# Substitutions in a minibinder against acyl carrier protein

The binder covered a helical face and the adjoining loops of an acyl carrier protein from Enterobacterales, a surface that mixed hydrophobic and charged side chains. The 71-residue minibinder met it with its first and third helices.

Target sequence: MDTQKEILTVVLDVINGIKNTGFTPEIVDLEAFLGGELGVDSVEMLESWYEIEKRLNIKVNDGDKRGIYTLGDLVGTIEAHLPEDALKS

Starting binder: SSEEDEKLFERLLNLAVGIFKDFKRPERKWLRKKLGLEEDEEEAEEEVEVTEEERADIKKRVMRLFKRMKQ

Structure prediction before any mutation:
Amino acid sequence: MDTQKEILTVVLDVINGIKNTGFTPEIVDLEAFLGGELGVDSVEMLESWYEIEKRLNIKVNDGDKRGIYTLGDLVGTIEAHLPEDALKS
Amino acid sequence: SSEEDEKLFERLLNLAVGIFKDFKRPERKWLRKKLGLEEDEEEAEEEVEVTEEERADIKKRVMRLFKRMKQ
């Protein structure tokens, strides 16, 4: 698991389910703003985090959920919190 | 317990408000982060205050999310 593309796929699946959109890794720009082009607001972001943490079985502290502006920021933060076992595969 | 629930709800609300602030005019914040510049008082002064209406709306929506999470 757990190339950046796999993380991006999970993130977009979560966002698509909440927003009823059709974003895919092939069409998105990692520099797109979550609250801009992707249209995610703060509460939806909270819901997204809940679903992401569940699917990936990770826990991200609240401080690390701040300062995330773009899709790429989100993917990078998630990658940093993946369990050591996932990184070895 | 109700005390643990209240603490969790407050934590979620605080996070949602913080993300709301992060999402207001994010371009300069993102650029400063990308360049390694620390946030300073100038950036804090430019953060828009969360209005009473905005906070109330966020609170209602966080309450709904919180109830779903508890089910």

All structures and outcomes were computed predictions, and none was confirmed by experiment. Each variant was compared with the parent, the best design at that point, and its substitutions were discarded unless stated otherwise. Residues belong to the binder unless marked as the target's.

## Leucine in place of Ala16 and Lys33, arginine in place of Lys29 and Lys34

Ala16 and Lys33 had hydrogen-bonded to target Ser42 and Gly67, respectively. Lys29 had touched target Tyr69, and Lys34 had grazed target Glu31. Computed binding went down sharply. Leu16 met target Ser42, Val43 and Leu46, but the other new residues made no steady contact. The larger side chain may have displaced the helix.

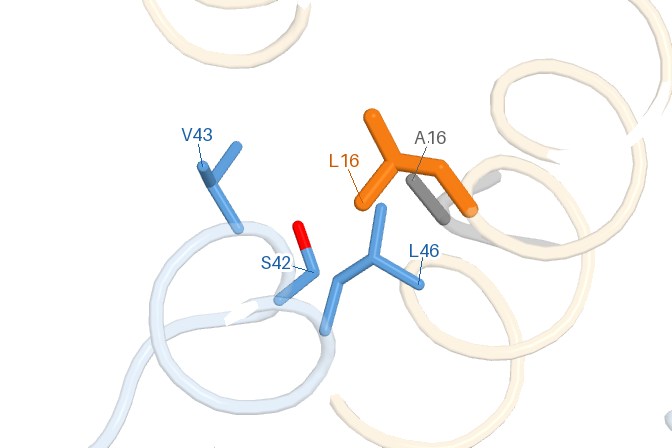
Leucine in place of Ala16, with the old side chain gray, the new one orange and target Ser42, Val43 and Leu46 blue. These views use one predicted model apiece and draw its polar contacts as dashes; the text follows the consensus of the predictions, so the two can differ.

## Histidine in place of Phe20, aspartate in place of Glu27, leucine in place of Lys33, tyrosine in place of Arg61

Arg61 had formed a salt bridge with target Asp41, while the others lay by target Ser42, Phe33 and Gly67. The variant's computed binding went down. Tyr61 kept only a contact with target Val43 and Leu33 made no hydrogen bond, so lost polar contacts probably contributed.

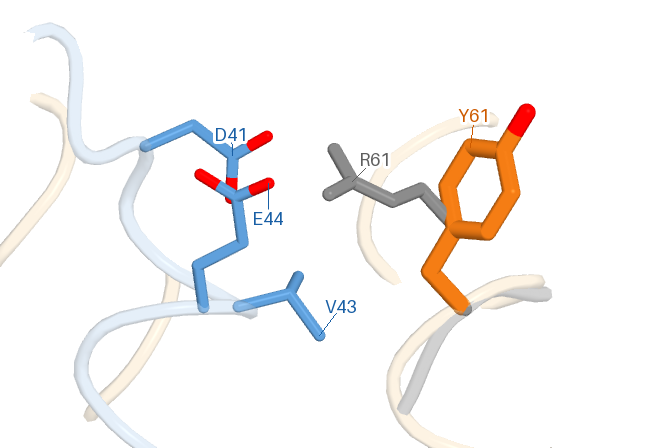
Tyrosine in place of Arg61, near target Asp41, Val43 and Glu44.

## Glutamine in place of Arg11, tryptophan in place of Phe23, tyrosine in place of Trp30, isoleucine in place of Arg61

The arginines had paired with target Asp62 and Asp41. Phe23 had nestled among target Leu34, Gly35, Asp41 and Met45, and Trp30 against target Phe33, Tyr69 and Thr70. Computed binding fell. Both new rings preserved their contacts and Trp23 added a hydrogen bond, which suggested that the missing salt bridges were the cost.

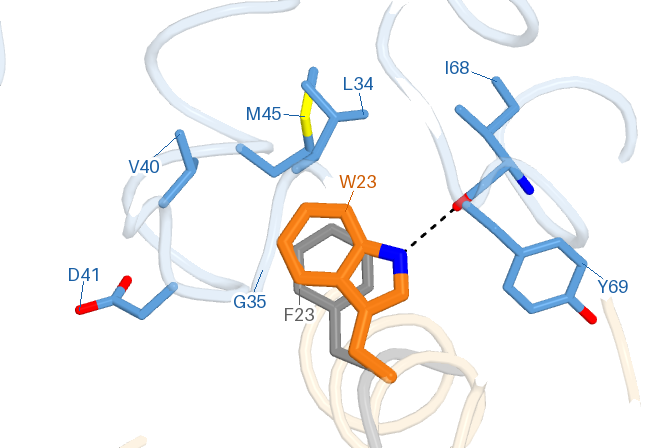
Tryptophan in place of Phe23, among target Leu34, Met45 and Ile68.

## Proline in place of Leu15 and Gly18, tryptophan in place of Arg61

Leu15 had touched target Leu46, Asp62, Lys65 and Arg66. The Gly18 backbone had bonded to target Arg66, and Arg61 to target Asp41. Computed binding dropped steeply, and the binder could not be placed reliably. Proline lacks the backbone hydrogen a helix needs and probably disrupted the first helix.

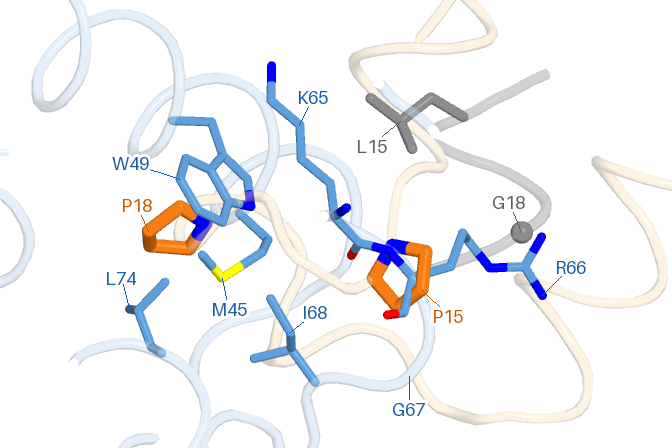
Proline in place of Leu15 and Gly18, overlaid on the parent's pose near target Met45, Lys65 and Arg66.

## Proline in place of Ile19, histidine in place of Lys29, arginine in place of Glu39, methionine in place of Leu65

Ile19 had rested on target Ser42 and Met45, Lys29 on target Tyr69, and Leu65 on target Leu46 and Glu47; Glu39 was free. A large fall in computed binding followed. Met65 added target Tyr50, but Pro19 shifted to target Arg66 and Phe20 took over its former partners, suggesting a distorted helix.

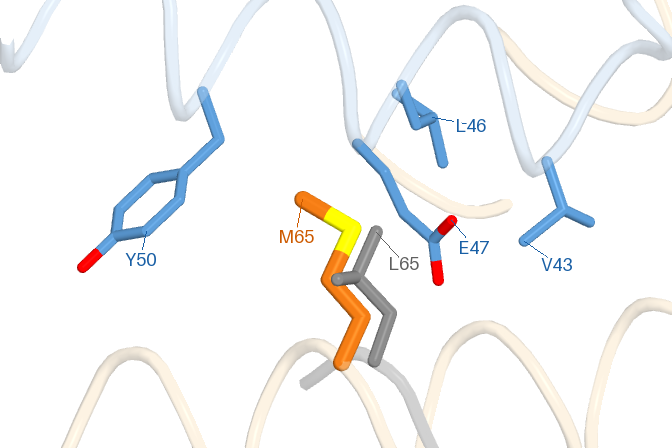
Methionine in place of Leu65, beside target Leu46, Glu47 and Tyr50.

## Alanine in place of Trp30, leucine in place of Lys34, isoleucine in place of Glu39

Only Trp30 had made substantial contact, with target Phe33, Tyr69 and Thr70. Computed binding was essentially unchanged. Ala30 still reached both aromatic residues, so the large ring appeared dispensable.

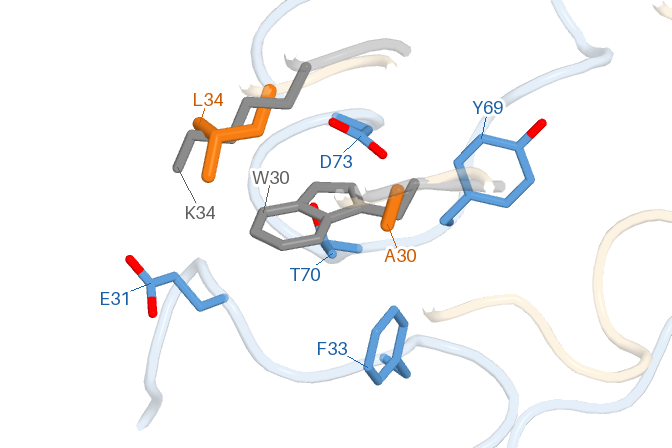
Alanine in place of Trp30 and leucine in place of Lys34, near target Glu31, Phe33 and Tyr69.

## Glutamine in place of Ile19, lysine in place of Phe23, methionine in place of Lys29, serine in place of Arg61

Ile19 and Phe23 had shared target Met45, Lys29 had touched target Tyr69, and Arg61 had paired with target Asp41. This set sent computed binding far down. Gln19 gained a hydrogen bond, but Lys23 lost target Leu34 and Met45, and Ser61 formed no salt bridge. Polar side chains probably suited the hydrophobic patch poorly.

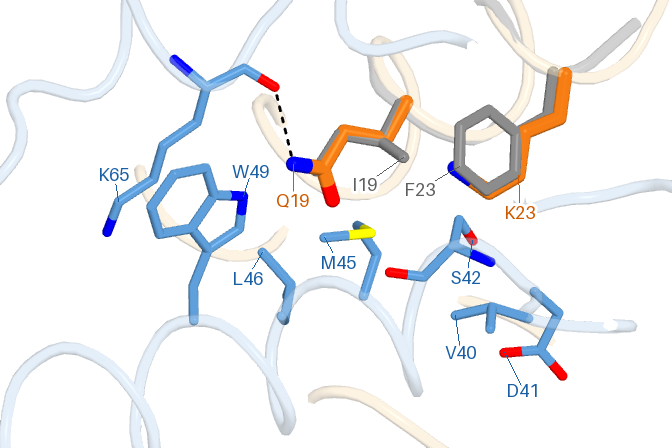
Lysine in place of Phe23 and glutamine in place of Ile19, near target Asp41, Met45 and Lys65.

## Alanine in place of Ile19, leucine in place of Phe23, aspartate in place of Glu27, arginine in place of Leu65

Ile19 and Phe23 had covered target Met45, while Glu27 and Leu65 had met target Phe33 and Leu46, respectively. Computed binding declined. Arg65 paired with target Glu47 but left target Leu46, and Leu23 fell short of target Met45. The new salt bridge apparently could not offset thinner hydrophobic packing.

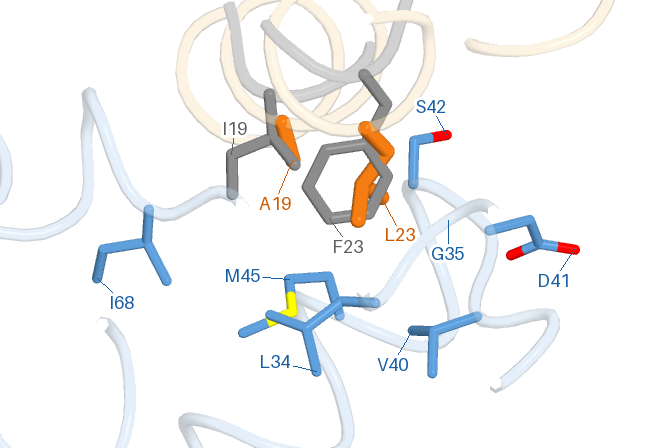
Leucine in place of Phe23 and alanine in place of Ile19, near target Leu34, Ser42 and Met45.

## Leucine in place of Ala16, valine in place of Ile19, proline in place of Asp22, asparagine in place of Phe23

Asp22 had formed a salt bridge with target Arg66, and the others had lined the surface around target Ser42 and Met45. Computed binding went down heavily, and no reliable arrangement emerged. A helix-breaking proline and the lost ring were both plausible causes.

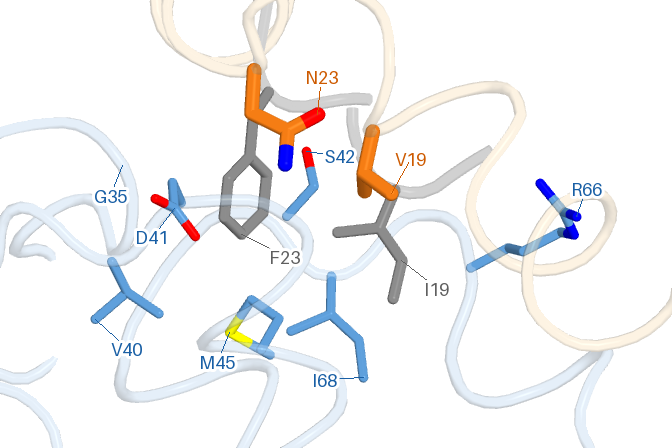
Asparagine in place of Phe23 and valine in place of Ile19, with target Asp41, Ser42 and Met45.

## Tyrosine in place of Asp22, glutamate in place of Lys29, alanine in place of Leu65, serine in place of Met69

In order, these residues had contacts that included target Arg66, Tyr69, Leu46 and Tyr50. The result was lower computed binding. Tyr22 touched target Arg66 without a salt bridge, although Glu45 formed one. Ala65 and Ser69 lost target Leu46 and Tyr50, probably loosening the third helix.

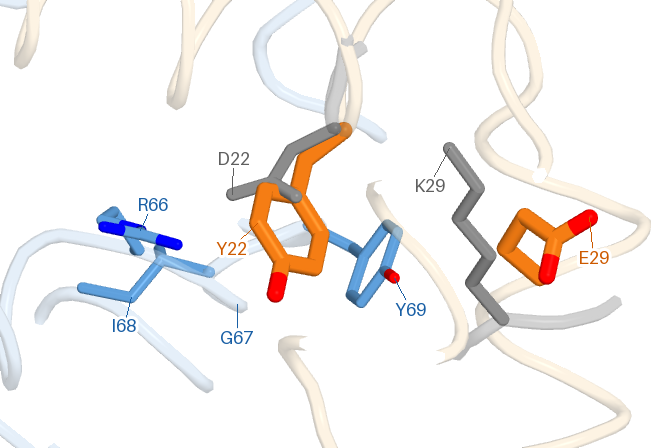
Tyrosine in place of Asp22 and glutamate in place of Lys29, near target Arg66, Gly67 and Tyr69.

## Asparagine in place of Asp22, glutamate in place of Phe23, valine in place of Ile58

Asp22 had paired with target Arg66, Phe23 had covered target Leu34 and Met45, and Ile58 had brushed target Ser42 and Val43. Computed binding fell markedly. Asn22 bonded to the backbone of target Arg66, while Glu23 left the hydrophobic patch and lay against target Asp41, a likely source of repulsion.

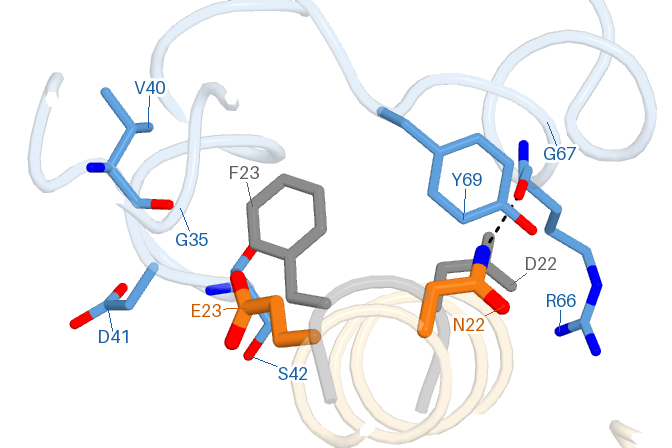
Glutamate in place of Phe23 and asparagine in place of Asp22, near target Asp41, Ser42 and Arg66.

## Arginine in place of Lys24, tyrosine in place of Pro26 and Arg68

Pro26 had touched target Phe33 and Tyr69, Arg68 had paired with target Glu47, and Lys24 had no steady partner. Computed binding went up, and this variant became the parent. Tyr26 kept both aromatic neighbours, while Tyr68 lay against target Tyr50 and hydrogen-bonded to target Glu51. Added aromatic packing or removal of a helical proline may have helped.

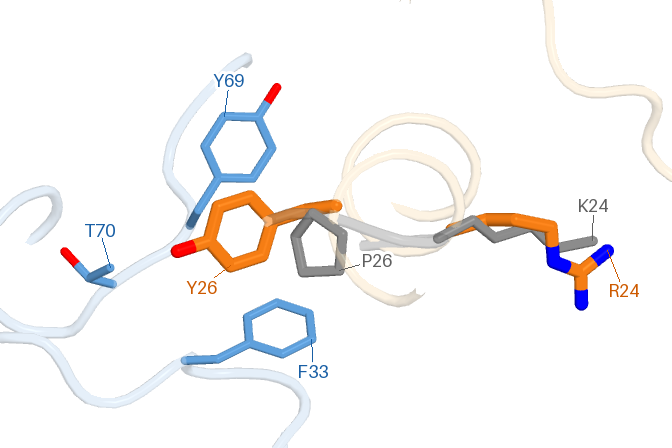
Tyrosine in place of Pro26 and arginine in place of Lys24, with target Phe33, Tyr69 and Thr70.

## Valine in place of Arg32, arginine in place of Lys33, proline in place of Val50

None of these residues had steadily touched the target in the new parent. Computed binding stayed about level. Their replacements also remained clear, and the proline was probably tolerated because it sat in a loop.

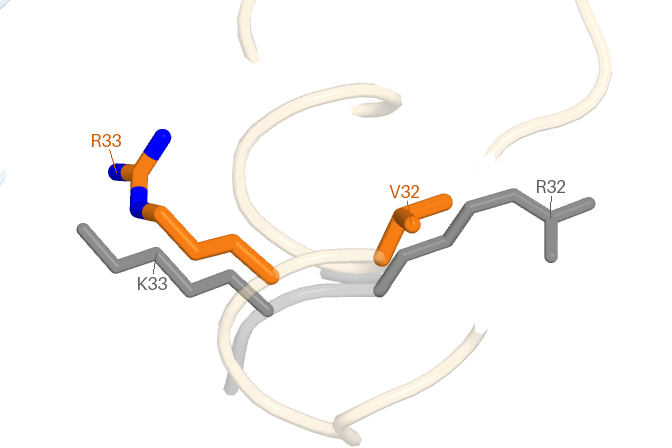
Arginine in place of Lys33 and valine in place of Arg32, with no target residue close enough to draw.

## Threonine in place of Leu8, leucine in place of Gly18 and Phe66, alanine in place of Leu35

Only Gly18 had made steady contact, through its backbone to target Arg66. Computed binding rose, and all four substitutions were carried forward. Leu18 leaned on that arginine and may also have stabilized the helix, although its effect was not isolated.

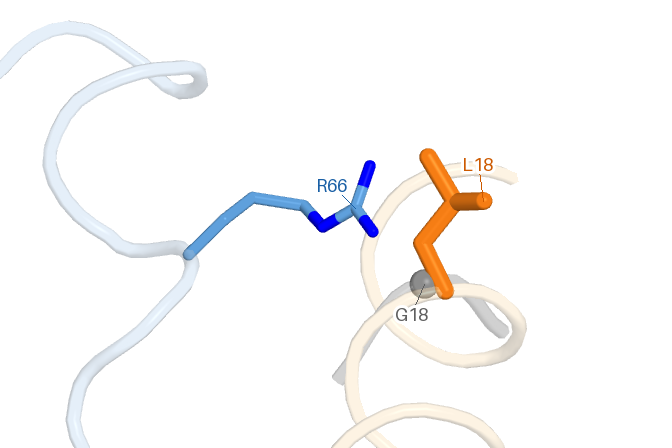
Leucine in place of Gly18, beside target Arg66.

## Isoleucine in place of Tyr26, glutamate in place of Arg61, histidine in place of Leu65

Tyr26 had met target Phe33 and Tyr69, Arg61 had paired with target Asp41, and Leu65 had covered target Leu46. Here computed binding went down. Ile26 kept its partners, but Glu61 put a like charge beside target Asp41 and His65 lost target Leu46, both probably unfavorable.

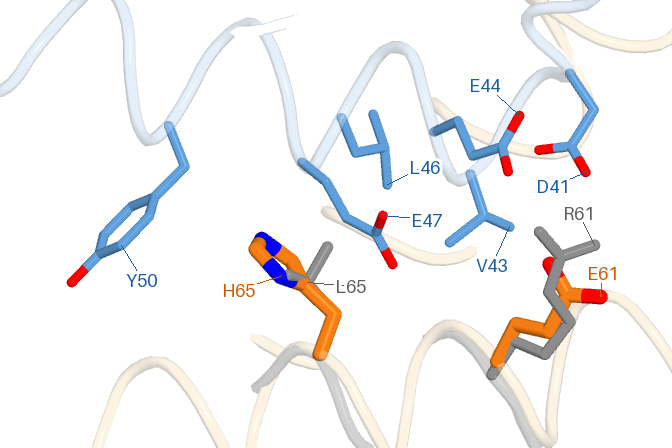
Histidine in place of Leu65 and glutamate in place of Arg61, near target Asp41, Leu46 and Tyr50.

## Arginine in place of Glu6, isoleucine in place of Glu39 and Ala44, glutamine in place of Glu49

All four had lacked steady target contacts. Computed binding went up, making this variant the parent. The new residues made no steady contact either and Trp30 lost some, so the interface did not explain the gain. Removing negative charge may have suited the acidic target.

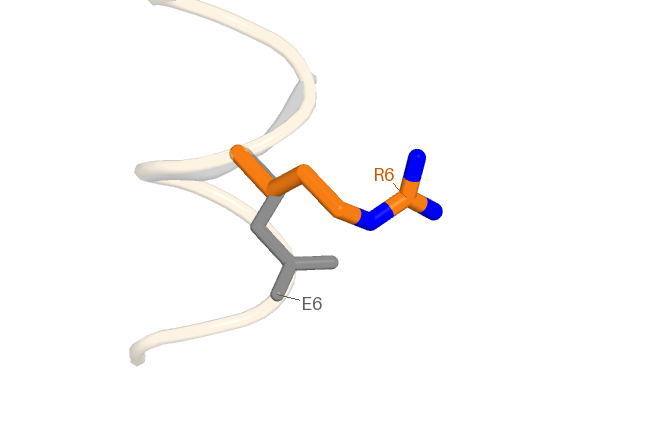
Arginine in place of Glu6, with no target residue near enough to show.

## Lysine in place of Arg11, phenylalanine in place of Arg61, valine in place of Leu65, glutamine in place of Tyr68

The arginines had paired with target Asp62 and Asp41, Leu65 had touched target Leu46, and Tyr68 had engaged target Tyr50 and Glu51. Computed binding dropped far below the parent's. All those interactions vanished or became marginal, probably leaving the third helix poorly anchored.

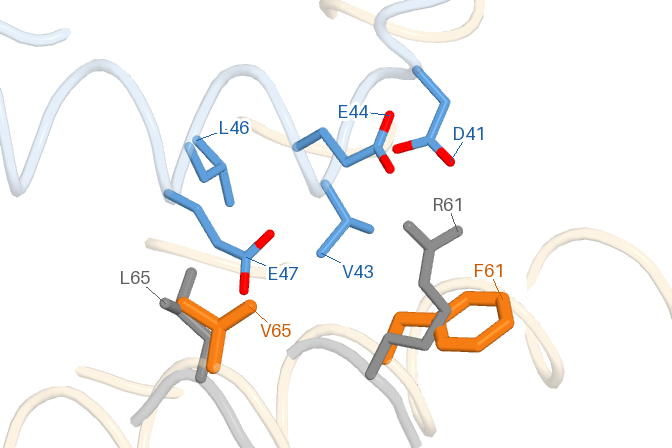
Valine in place of Leu65 and phenylalanine in place of Arg61, near target Asp41, Val43 and Leu46.

## Leucine in place of Arg11, glycine in place of Ala16, alanine in place of Phe20, serine in place of Glu27

Arg11 had paired with target Asp62, and Ala16 had met target Ser42 and Leu46; the others made only glancing contact. Computed binding hardly moved, and the parent was retained. Gly16 kept the backbone bond to target Ser42. Leu11 lost the salt bridge, perhaps offset by relief of repulsion from nearby target Lys59.

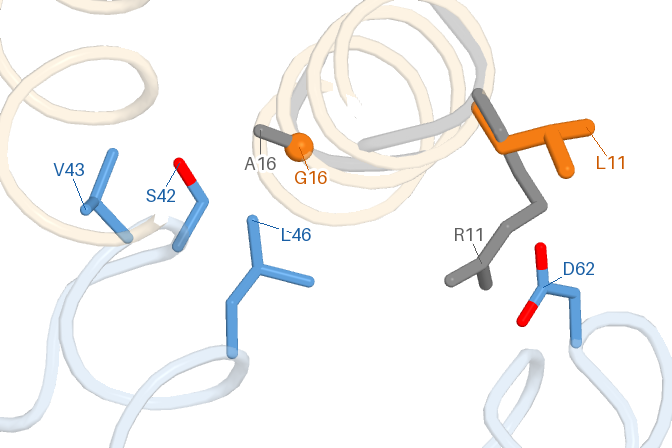
Glycine in place of Ala16 and leucine in place of Arg11, near target Ser42, Leu46 and Asp62.

## The resulting design and the target's preferences

The best design was the variant that introduced Arg6, Ile39, Ile44 and Gln49. It inherited Arg24, Tyr26 and Tyr68, together with Thr8, Leu18, Ala35 and Leu66. Its computed binding was far above the starting binder's, and its interface was predicted with confidence.

Final binder: SSEEDRKTFERLLNLAVLIFKDFRRYERKWLRKKAGLEIDEEEIEEEVQVTEEERADIKKRVMRLLKYMKQ

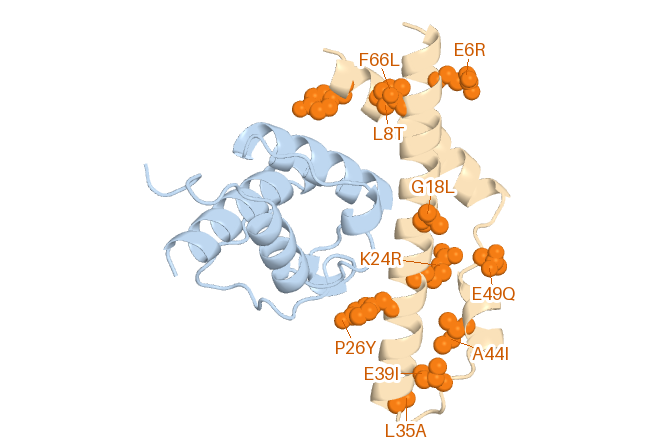
The whole final complex, with the target pale blue, the binder pale orange and side chains that differ from the start as orange spheres.

Because substitutions came in groups, preferences at single positions remained inferences. The predictions favored a hydrophobic centre, with Leu12, Leu15 and Leu65 on target Leu46, and Ile19 and Phe23 on target Met45. Around it they favored a small residue at position 16, leucine at 18, and complementary charges, with Asp22 facing target Arg66 and Arg61 facing target Asp41. Aromatic rings suited both ends, Tyr26 against target Phe33 and Tyr69, and Tyr68, alongside Met69, against target Tyr50. Arg11 and Trp30 appeared replaceable, and less negative charge away from the interface may have helped.

The predictions disfavored proline in the contacting stretch of the first helix, bulk at position 16, polar or smaller side chains at 19, 23 and 65, and loss of the charge at 22 or 61.